# Mutating a minibinder against molybdopterin-guanine dinucleotide biosynthesis protein A

The target is molybdopterin-guanine dinucleotide biosynthesis protein A from Alphaproteobacteria, or possibly one domain of it. Its binding site spans a helical surface, a set of strands and the neighboring loops.

Target sequence: MSNAGRRWAGLPWLALVVLSLVACQATNNGKPPPQATETATGDHHEGYYYPAPGSREIYQVRAAALNKSGRQMRVGFITALGRQQVERPYAPRYAIFAKGDEAEKMIIVSLERDYLHTLYQARGLLAQLTAIARASPLFQQIGVQDYFTFFDLAGLLGFRRITISDGDTFAHQISLQ

Starting binder sequence: MKKDDENRPYTVDDFLEELDEDDDDKNGGMSLRDFLKAFRNAKDDSEYRRILEEFYERFYGKR

Co-folded model of the target and the binder:
Amino acid sequence: MSNAGRRWAGLPWLALVVLSLVACQATNNGKPPPQATETATGDHHEGYYYPAPGSREIYQVRAAALNKSGRQMRVGFITALGRQQVERPYAPRYAIFAKGDEAEKMIIVSLERDYLHTLYQARGLLAQLTAIARASPLFQQIGVQDYFTFFDLAGLLGFRRITISDGDTFAHQISLQ
Amino acid sequence: MKKDDENRPYTVDDFLEELDEDDDDKNGGMSLRDFLKAFRNAKDDSEYRRILEEFYERFYGKR
Repeated sequence: MSNAGRRWAGLPWLALVVLSLVACQATNNGKPPPQATETATGDHHEGYYYPAPGSREIYQVRAAALNKSGRQMRVGFITALGRQQVERPYAPRYAIFAKGDEAEKMIIVSLERDYLHTLYQARGLLAQLTAIARASPLFQQIGVQDYFTFFDLAGLLGFRRITISDGDTFAHQISLQ
Repeated sequence: MKKDDENRPYTVDDFLEELDEDDDDKNGGMSLRDFLKAFRNAKDDSEYRRILEEFYERFYGKR
């Protein structure tokens, strides 16, 4: 009888505790709307539609780009994000890169079917990227406000655009202004 | 599309066209679509990591 199967059992417990704390914070998150309950009022289209029916969005960044931002900083950020995925035990689910002469046009593409298939999935990924970017040495040294989103962080680095797609049925583009 | 309306939806076809556009500094070799296909076909983390480093060197290493 070997004890090898018990050496990493502690990590799942920590993950469960963290999940419980998130669920407690989200208990009043307005619970997913039961579509059947909202159908009778006819107002579910106003409250539950995506913010923009088109696949284009304009986001007003909360701060101007850093004076030191430039192509090298944007490339460094993109490649750091891309490399971080290969340190995880799971296969990477998206590719991230930038186009434009100044690497100012960020692109995030799904590598798996059904991963970036909806706006909700894209916003979920952007929330994860926000947490990763805020933890980076770059943004730890900069010291950004707690309410900055991934769009605000990208704007600080001088990105002008973010495009998210599965390359098949979903594409969404955000212009940073 | 028939109208040149900047407010028209952004579609997957627009995205794919943007991926296929040649950069002014394009060289022979793998396109962006070729790299995306290679990423999707990678069999394990080691192969993915090798493709990722080649991609970043090709597109960013000479700038």

The binder has 63 residues and three helices. Its first two helices lie mainly against the target's strands and loops, around Phe97, Ile107, Val109 and Leu111, while the third follows the target's helical surface from Val75 to Val86. All structures and binding effects described here come from calculation rather than experiment. Each trial mutates the current lead, the best design up to that point, and is compared with it.

## Trial 1: Tyrosine 10 to asparagine

Tyr10, in the binder's opening loop, hydrogen-bonds through its backbone to target Ser55 and rests against Arg56, Thr163 and Ala171 through Gln173. With asparagine in its place, predicted binding is essentially unchanged, and the mutation is not kept. Asn10 only grazes target Gly54, while binder Val12 reaches target Ala171. The tyrosine's broad contact may contribute little, or small adjustments may compensate.

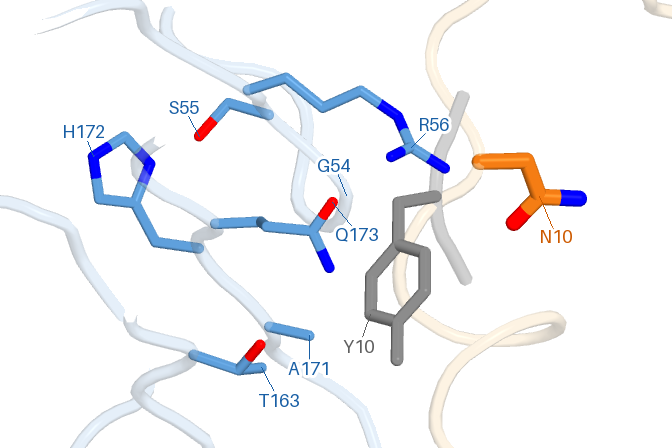
Tyrosine 10 to asparagine, with the old side chain gray, the new one orange, and target residues including Gly54, Ser55 and Arg56 blue. Here and below, any dashes link polar atoms that lie close in one sampled model; the text follows the consensus of the predictions, so the two can differ.

## Trial 2: Tyrosine 10 to leucine and tyrosine 48 to leucine

Leucine replaces both binder Tyr10 and Tyr48, a third-helix residue that touches target Val86, Pro92 and Leu111. The pair is expected to hurt. Leu10 retains its backbone bond but covers less surface, and Leu48 reaches only target Leu111. Since position 10 tolerates asparagine, the smaller side chain at 48 is the likelier cause, although it is not tested alone.

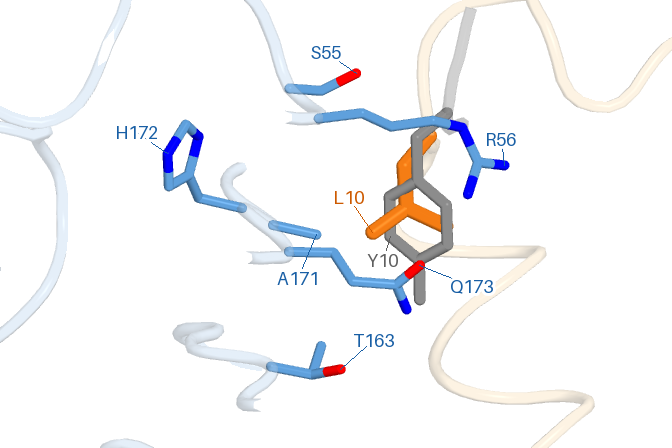
Tyrosine 10 to leucine near target Arg56 and Ala171, with the old binder overlaid on the new pose.

## Trial 3: Leucine 19 to isoleucine

Leu19, in the binder's first helix, contacts target Phe97. Exchanging it for isoleucine is computed to be about neutral, so leucine stays. Ile19 meets the same ring, suggesting that either branching pattern serves this hydrophobic contact.

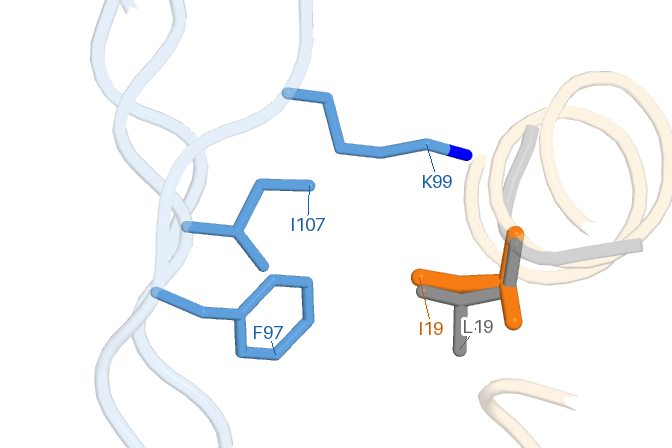
Leucine 19 to isoleucine beside target Phe97, Lys99 and Ile107.

## Trial 4: Tyrosine 56 to tryptophan

From the binder's third helix, Tyr56 lies against target Thr79 and Gly82 and hydrogen-bonds to the backbone of Ile96. Tryptophan here is disfavored by the calculation. The new ring extends to target Arg83 and Val86, but the hydrogen bond disappears and the binder shifts. Its bulk probably disturbs the fit elsewhere, as binder Arg40 loses target Ser110 and Leu111.

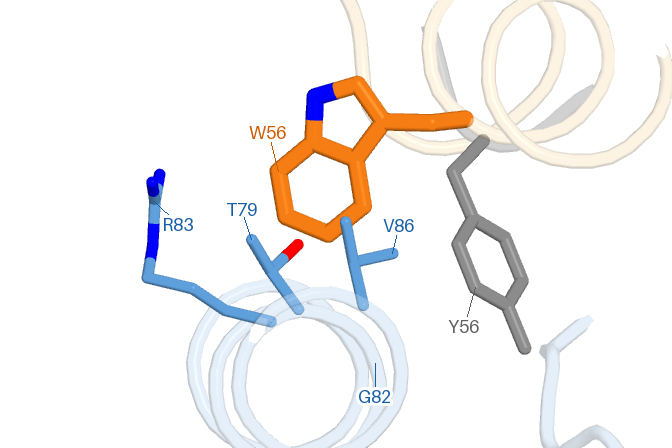
Tyrosine 56 to tryptophan near target Thr79, Arg83 and Val86, with the old binder overlaid on the new pose.

## Trial 5: Leucine 16 to valine

Binder Leu16, in the first helix, only brushes target Gly167. Shortening it to valine leaves predicted binding about the same, and the current lead stands. Val16 has no persistent contact with the target, consistent with a peripheral position.

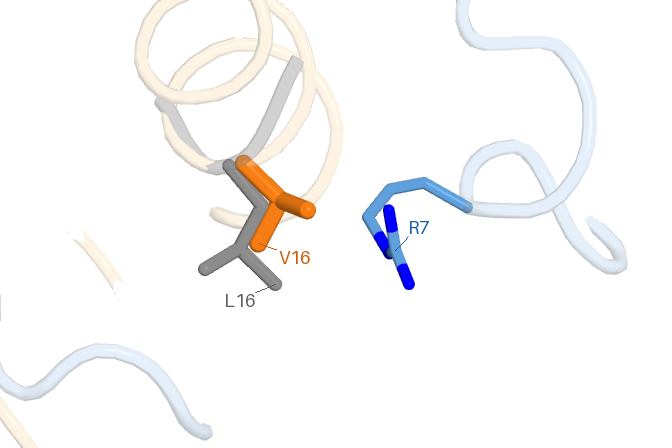
Leucine 16 to valine, with target Arg7 drawn and the old binder overlaid on the new pose.

## Trial 6: Tyrosine 60 to tryptophan

Tyr60, late in the binder's third helix, touches target Val75 and Thr79 and hydrogen-bonds to the backbone of Ala98. Substituting tryptophan is computed to be unfavorable. Trp60 sits against target Ile78, Thr79 and Phe97 without that bond, and the binder moves. As at position 56, a larger ring seems a poor exchange for tyrosine's shape and hydroxyl group.

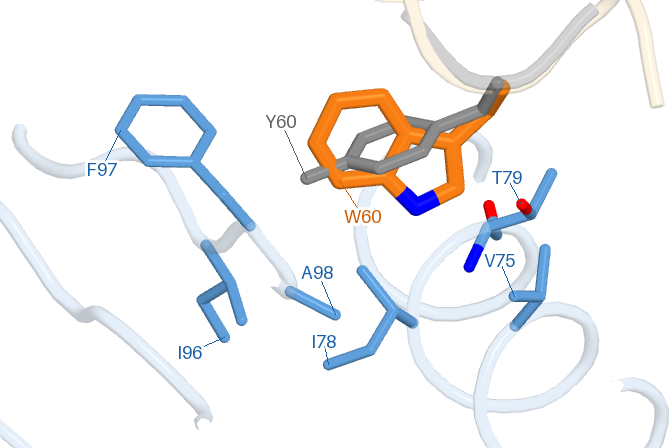
Tyrosine 60 to tryptophan near target Thr79, Phe97 and Ala98, with the old binder overlaid on the new pose.

## Trial 7: Arginine 40 to leucine

Arg40, in the binder's second helix, hydrogen-bonds to the target backbone at Ser110 and Asp166 and leans on Leu111. Predicted binding is reduced when it becomes leucine. Only the contact with target Leu111 survives. Arginine can donate hydrogen bonds to backbone carbonyls, and a hydrocarbon side chain cannot, which likely accounts for the loss.

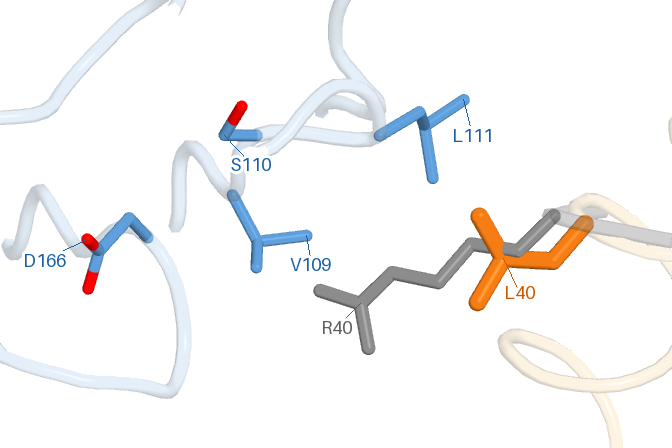
Arginine 40 to leucine beside target Ser110, Leu111 and Asp166.

## Trial 8: Glutamate 18 to leucine

Glu18, in the binder's first helix, forms a salt bridge with target Arg161 and a backbone hydrogen bond to Lys99. Leucine at this position is expected to help, and the mutant becomes the current lead.

Leu18 keeps the backbone bond and settles against target Ile107 and Thr163. Nearby, binder Leu19 moves from target Phe97 to Ile107, and binder Glu21 gains a salt bridge with target Lys105. Covering nonpolar strand surface plausibly outweighs the original ion pair, since charged groups pay a price for shedding water.

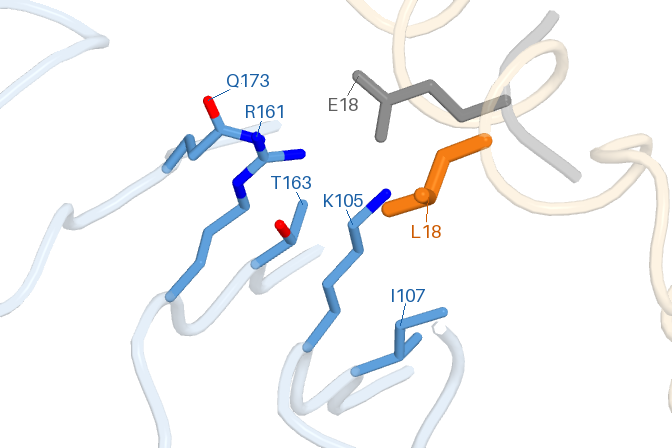
Glutamate 18 to leucine among target Ile107, Arg161 and Thr163.

## Trial 9: Tyrosine 10 to phenylalanine and phenylalanine 15 to leucine

In the current lead, Tyr10 also hydrogen-bonds to target Gln173, while first-helix Phe15 covers target Ile107, Val109, Thr163, Ser165 and Gly167. The calculation disfavors the double mutation. Phe10 lacks the tyrosine's hydrogen bonds, Leu15 reaches only target Val109 and Ser165, and binder Leu18 loses target Thr163. Thinner packing over the strands is a reasonable explanation, but either mutation could contribute.

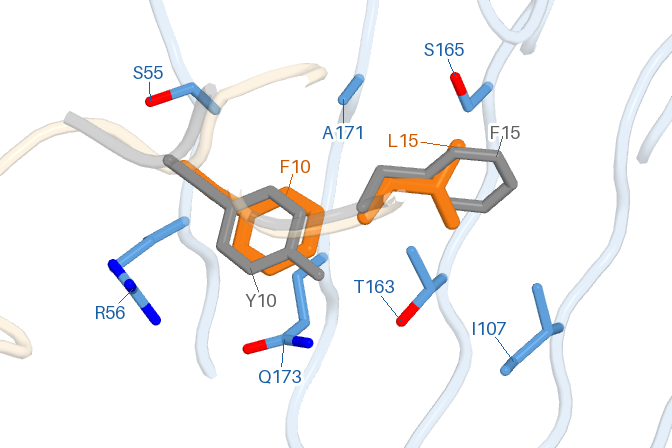
Tyrosine 10 to phenylalanine and phenylalanine 15 to leucine, near target Ile107, Ser165 and Gln173.

## Trial 10: Glutamate 6 to alanine

Glu6, in the binder's opening loop, makes glancing contact with target Arg56. Predicted binding is effectively unchanged with alanine, and the current lead is retained. Ala6 has no lasting target contact, so the glutamate's charge appears to add little.

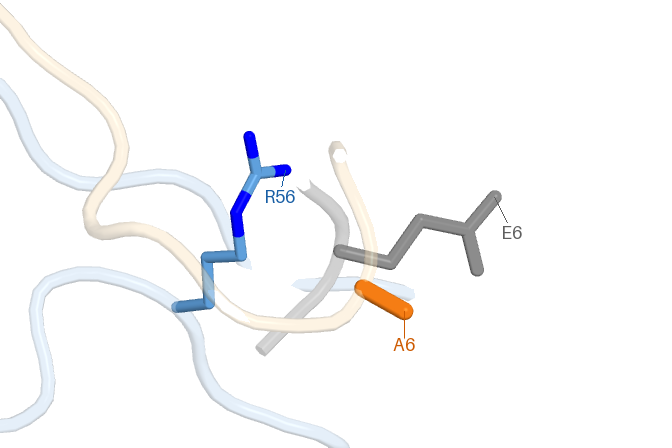
Glutamate 6 to alanine near target Arg56.

## Trial 11: Arginine 49 to isoleucine

Arg49, in the binder's third helix, rests on target Val86 and hydrogen-bonds to its backbone. The change to isoleucine is expected to hurt greatly. Ile49 still touches that valine but cannot supply the bond, and binder Tyr56 and Tyr60 lose contacts with target Arg83 and Thr79, respectively. The arginine may therefore help position the whole helix.

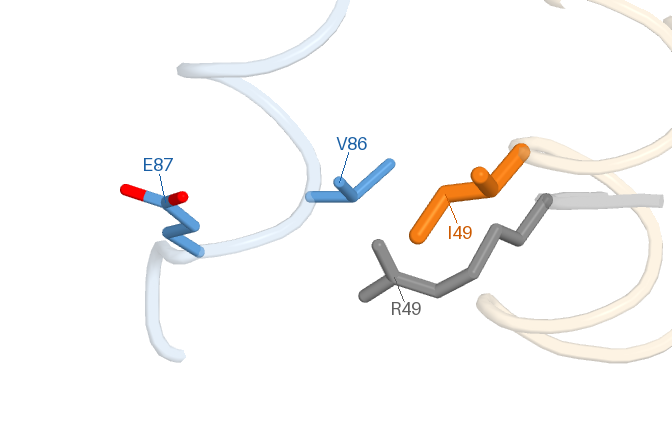
Arginine 49 to isoleucine beside target Val86 and Glu87.

## Trial 12: Tyrosine 10 to phenylalanine and aspartate 24 to lysine

This trial removes the hydroxyl from binder Tyr10, beside target Gln173, and reverses the charge of binder Asp24, a loop residue without stable target contact. Together the mutations are computed to be unfavorable. Phe10 preserves the packing and backbone bond but loses the hydrogen bond to target Gln173, while Lys24 remains unengaged. Either the missing bond or the altered charge could be responsible.

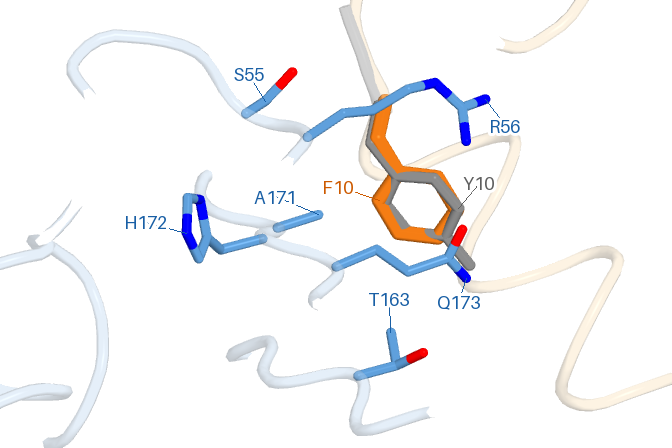
Tyrosine 10 to phenylalanine beside target Ser55, His172 and Gln173.

## Trial 13: Tyrosine 10 to phenylalanine and leucine 52 to phenylalanine

The same mutation at position 10 now accompanies enlargement of binder Leu52, a third-helix residue facing target Gly82. Predicted binding is reduced. Phe52 spreads onto target Gln85, Val86, Pro92 and Leu111, while binder Tyr48 loses target Val86, possibly through crowding. Phe10 again lacks the bond to target Gln173, so the cause remains ambiguous.

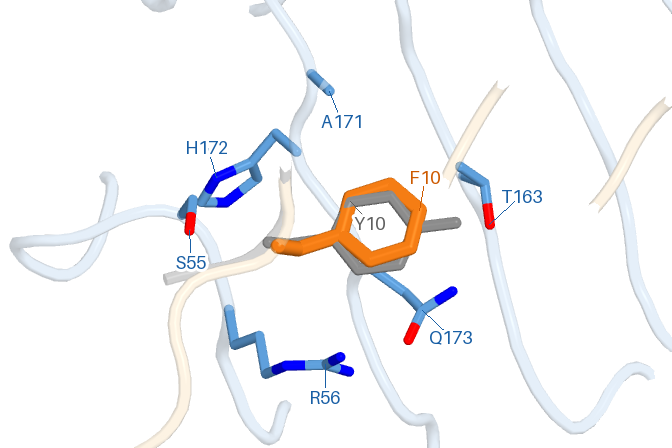
Tyrosine 10 to phenylalanine near target Arg56, Ala171 and Gln173.

## Trial 14: Leucine 36 to proline and tyrosine 56 to methionine

Leu36, in the binder's second helix, contacts target Phe97 and Val109, and binder Tyr56 now lies against target Thr79 and Arg83. This combination is strongly disfavored by the calculation. The binder shifts, bringing Pro36 to target Gly167 and Met56 to target Val86 and Pro92. Proline lacks a backbone amide hydrogen and may distort the helix, though losing the aromatic ring could also matter.

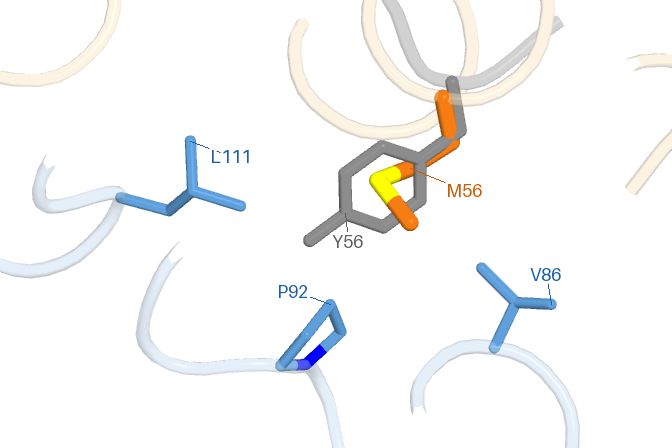
Tyrosine 56 to methionine near target Val86 and Pro92, with the old binder overlaid on the new pose.

## Trial 15: Glutamate 6 to alanine and leucine 36 to isoleucine

Binder Glu6, at the fringe near target Arg56, becomes alanine, while binder Leu36, on target Phe97 and Val109, becomes isoleucine. Predicted binding is improved, and both mutations join Leu18 in the current lead.

Ala6 remains marginal, and Ile36 has the same partners as leucine. Because alanine alone is neutral in trial 10, isoleucine probably supplies the gain. Its branching may fit the hydrophobic surface more closely, but the contacts themselves do not explain the difference.

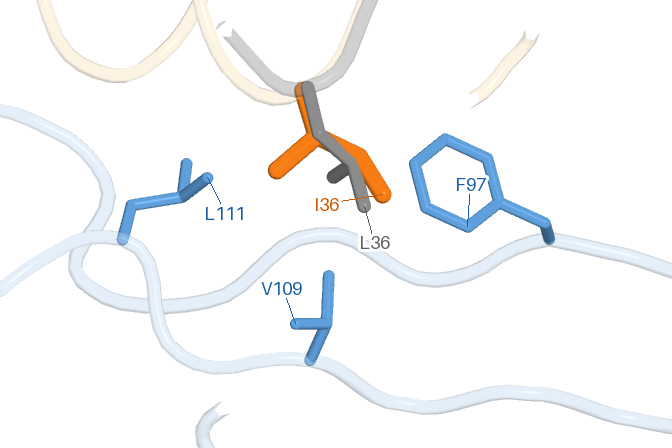
Leucine 36 to isoleucine beside target Phe97, Val109 and Leu111.

## Trial 16: Phenylalanine 15 to leucine and isoleucine 36 to leucine

Leucine replaces binder Phe15, which spans the strands around target Ile107 and Thr163, and returns to position 36, over target Phe97 and Val109. The result is computed to be highly unfavorable. Leu15 holds only target Ile107, and Leu36 only target Val109. The penalty likely combines removal of a broad aromatic contact with reversal of the preceding gain.

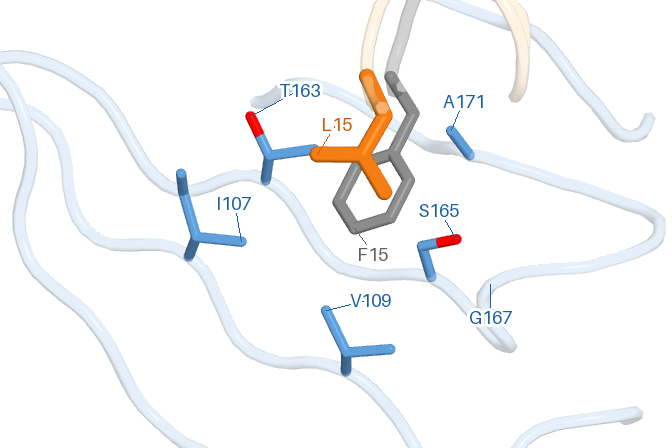
Phenylalanine 15 to leucine among target Ile107, Val109 and Thr163.

## Trial 17: Tyrosine 48 to histidine

Binder Tyr48 occupies the nonpolar patch formed by target Val86, Pro92 and Leu111. With histidine, predicted binding is sharply reduced. His48 touches only target Ala91, the binder changes position, and its Ile36 and Phe39 both leave target Phe97. A smaller, more polar ring apparently cannot fill this patch, in keeping with the diminished contact of leucine in trial 2.

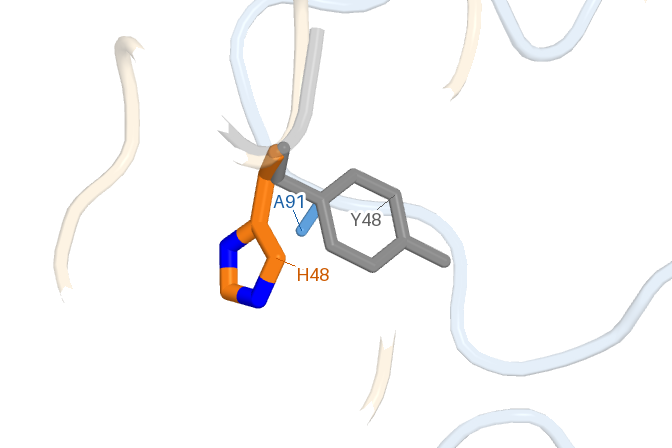
Tyrosine 48 to histidine near target Ala91, with the old binder overlaid on the new pose.

## Trial 18: Phenylalanine 15 to leucine and leucine 52 to phenylalanine

Binder Phe15, over the target's strands, and binder Leu52, now against target Arg83, exchange residue types. The swap is expected to hurt substantially. Leu15 retains only target Ser165, and Phe52 takes up target Val86 as binder Tyr48 loses it. Neither mutation is isolated, but every Leu15 variant covers less of the strands, suggesting that leucine is too small there.

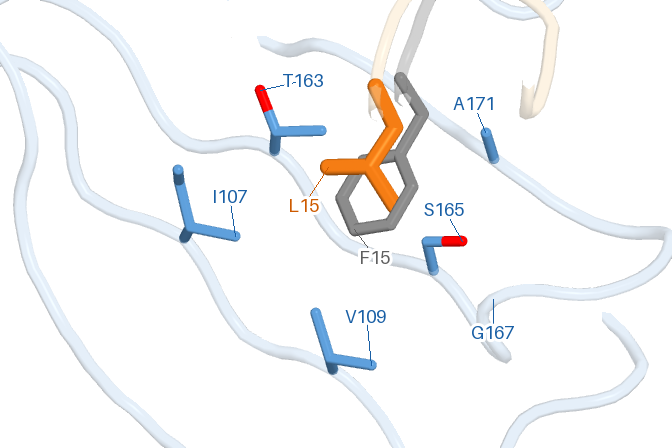
Phenylalanine 15 to leucine near target Thr163, Ser165 and Gly167.

## Trial 19: Phenylalanine 55 to tyrosine

Phe55, in the binder's third helix, meets target Phe97. Tyrosine is neither favored nor disfavored by the calculation and is not adopted. Tyr55 maintains the aromatic contact, and its hydroxyl seems to add nothing useful.

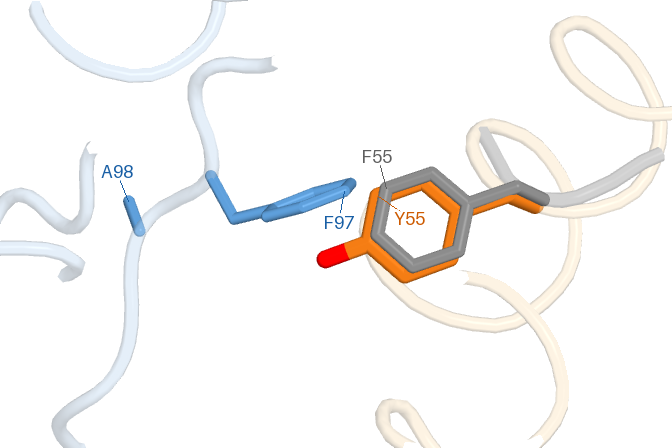
Phenylalanine 55 to tyrosine beside target Phe97 and Ala98.

## The final design

The best design is that of trial 15, carrying glutamate 6 to alanine, glutamate 18 to leucine and leucine 36 to isoleucine. Its predicted binding is greatly improved over the start, and its interface is modeled with confidence.

Final binder sequence: MKKDDANRPYTVDDFLELLDEDDDDKNGGMSLRDFIKAFRNAKDDSEYRRILEEFYERFYGKR

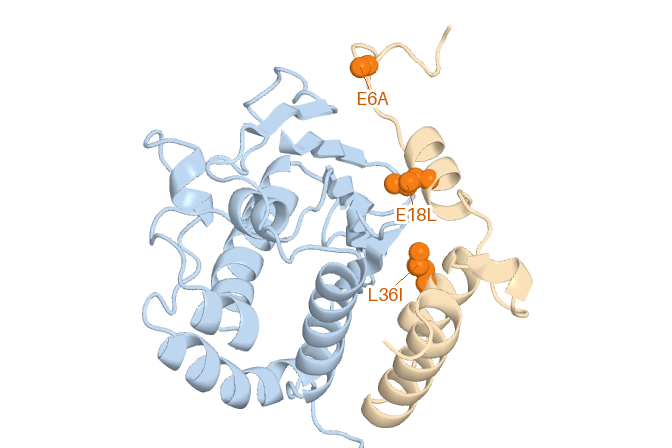
The final complex, with the target pale blue, the binder pale orange and the side chains that differ from the start as orange spheres.

## What this target wants from a binder

The predictions favor hydrophobic coverage of the target's strands around Phe97, Ile107, Val109 and Thr163. On the binder, this means leucine rather than glutamate at 18 and, judging from paired mutations, phenylalanine at 15 and isoleucine at 36. They also favor binder Tyr48 on the patch formed by target Val86, Pro92 and Leu111.

Polar side chains appear especially valuable where they bond to the target's backbone, as binder Arg40, Arg49 and Tyr60 do. Thus a nonpolar replacement is expected to help at the salt bridge of position 18 but to hurt at either arginine. Binder positions 6, 16, 19 and 55 tolerate the substitutions tried. Position 10 is less clear: asparagine is neutral in the starting design, yet every pair containing phenylalanine there is disfavored, making tyrosine the cautious choice.

The calculations argue against histidine at 48 and tryptophan at 56 or 60, all of which displace the binder. Proline at 36, methionine at 56 and phenylalanine at 52 are also suspect, although tested only in combination. Along the third helix, the predictions favor side chains that preserve the existing fit over larger ones that merely touch more of the target.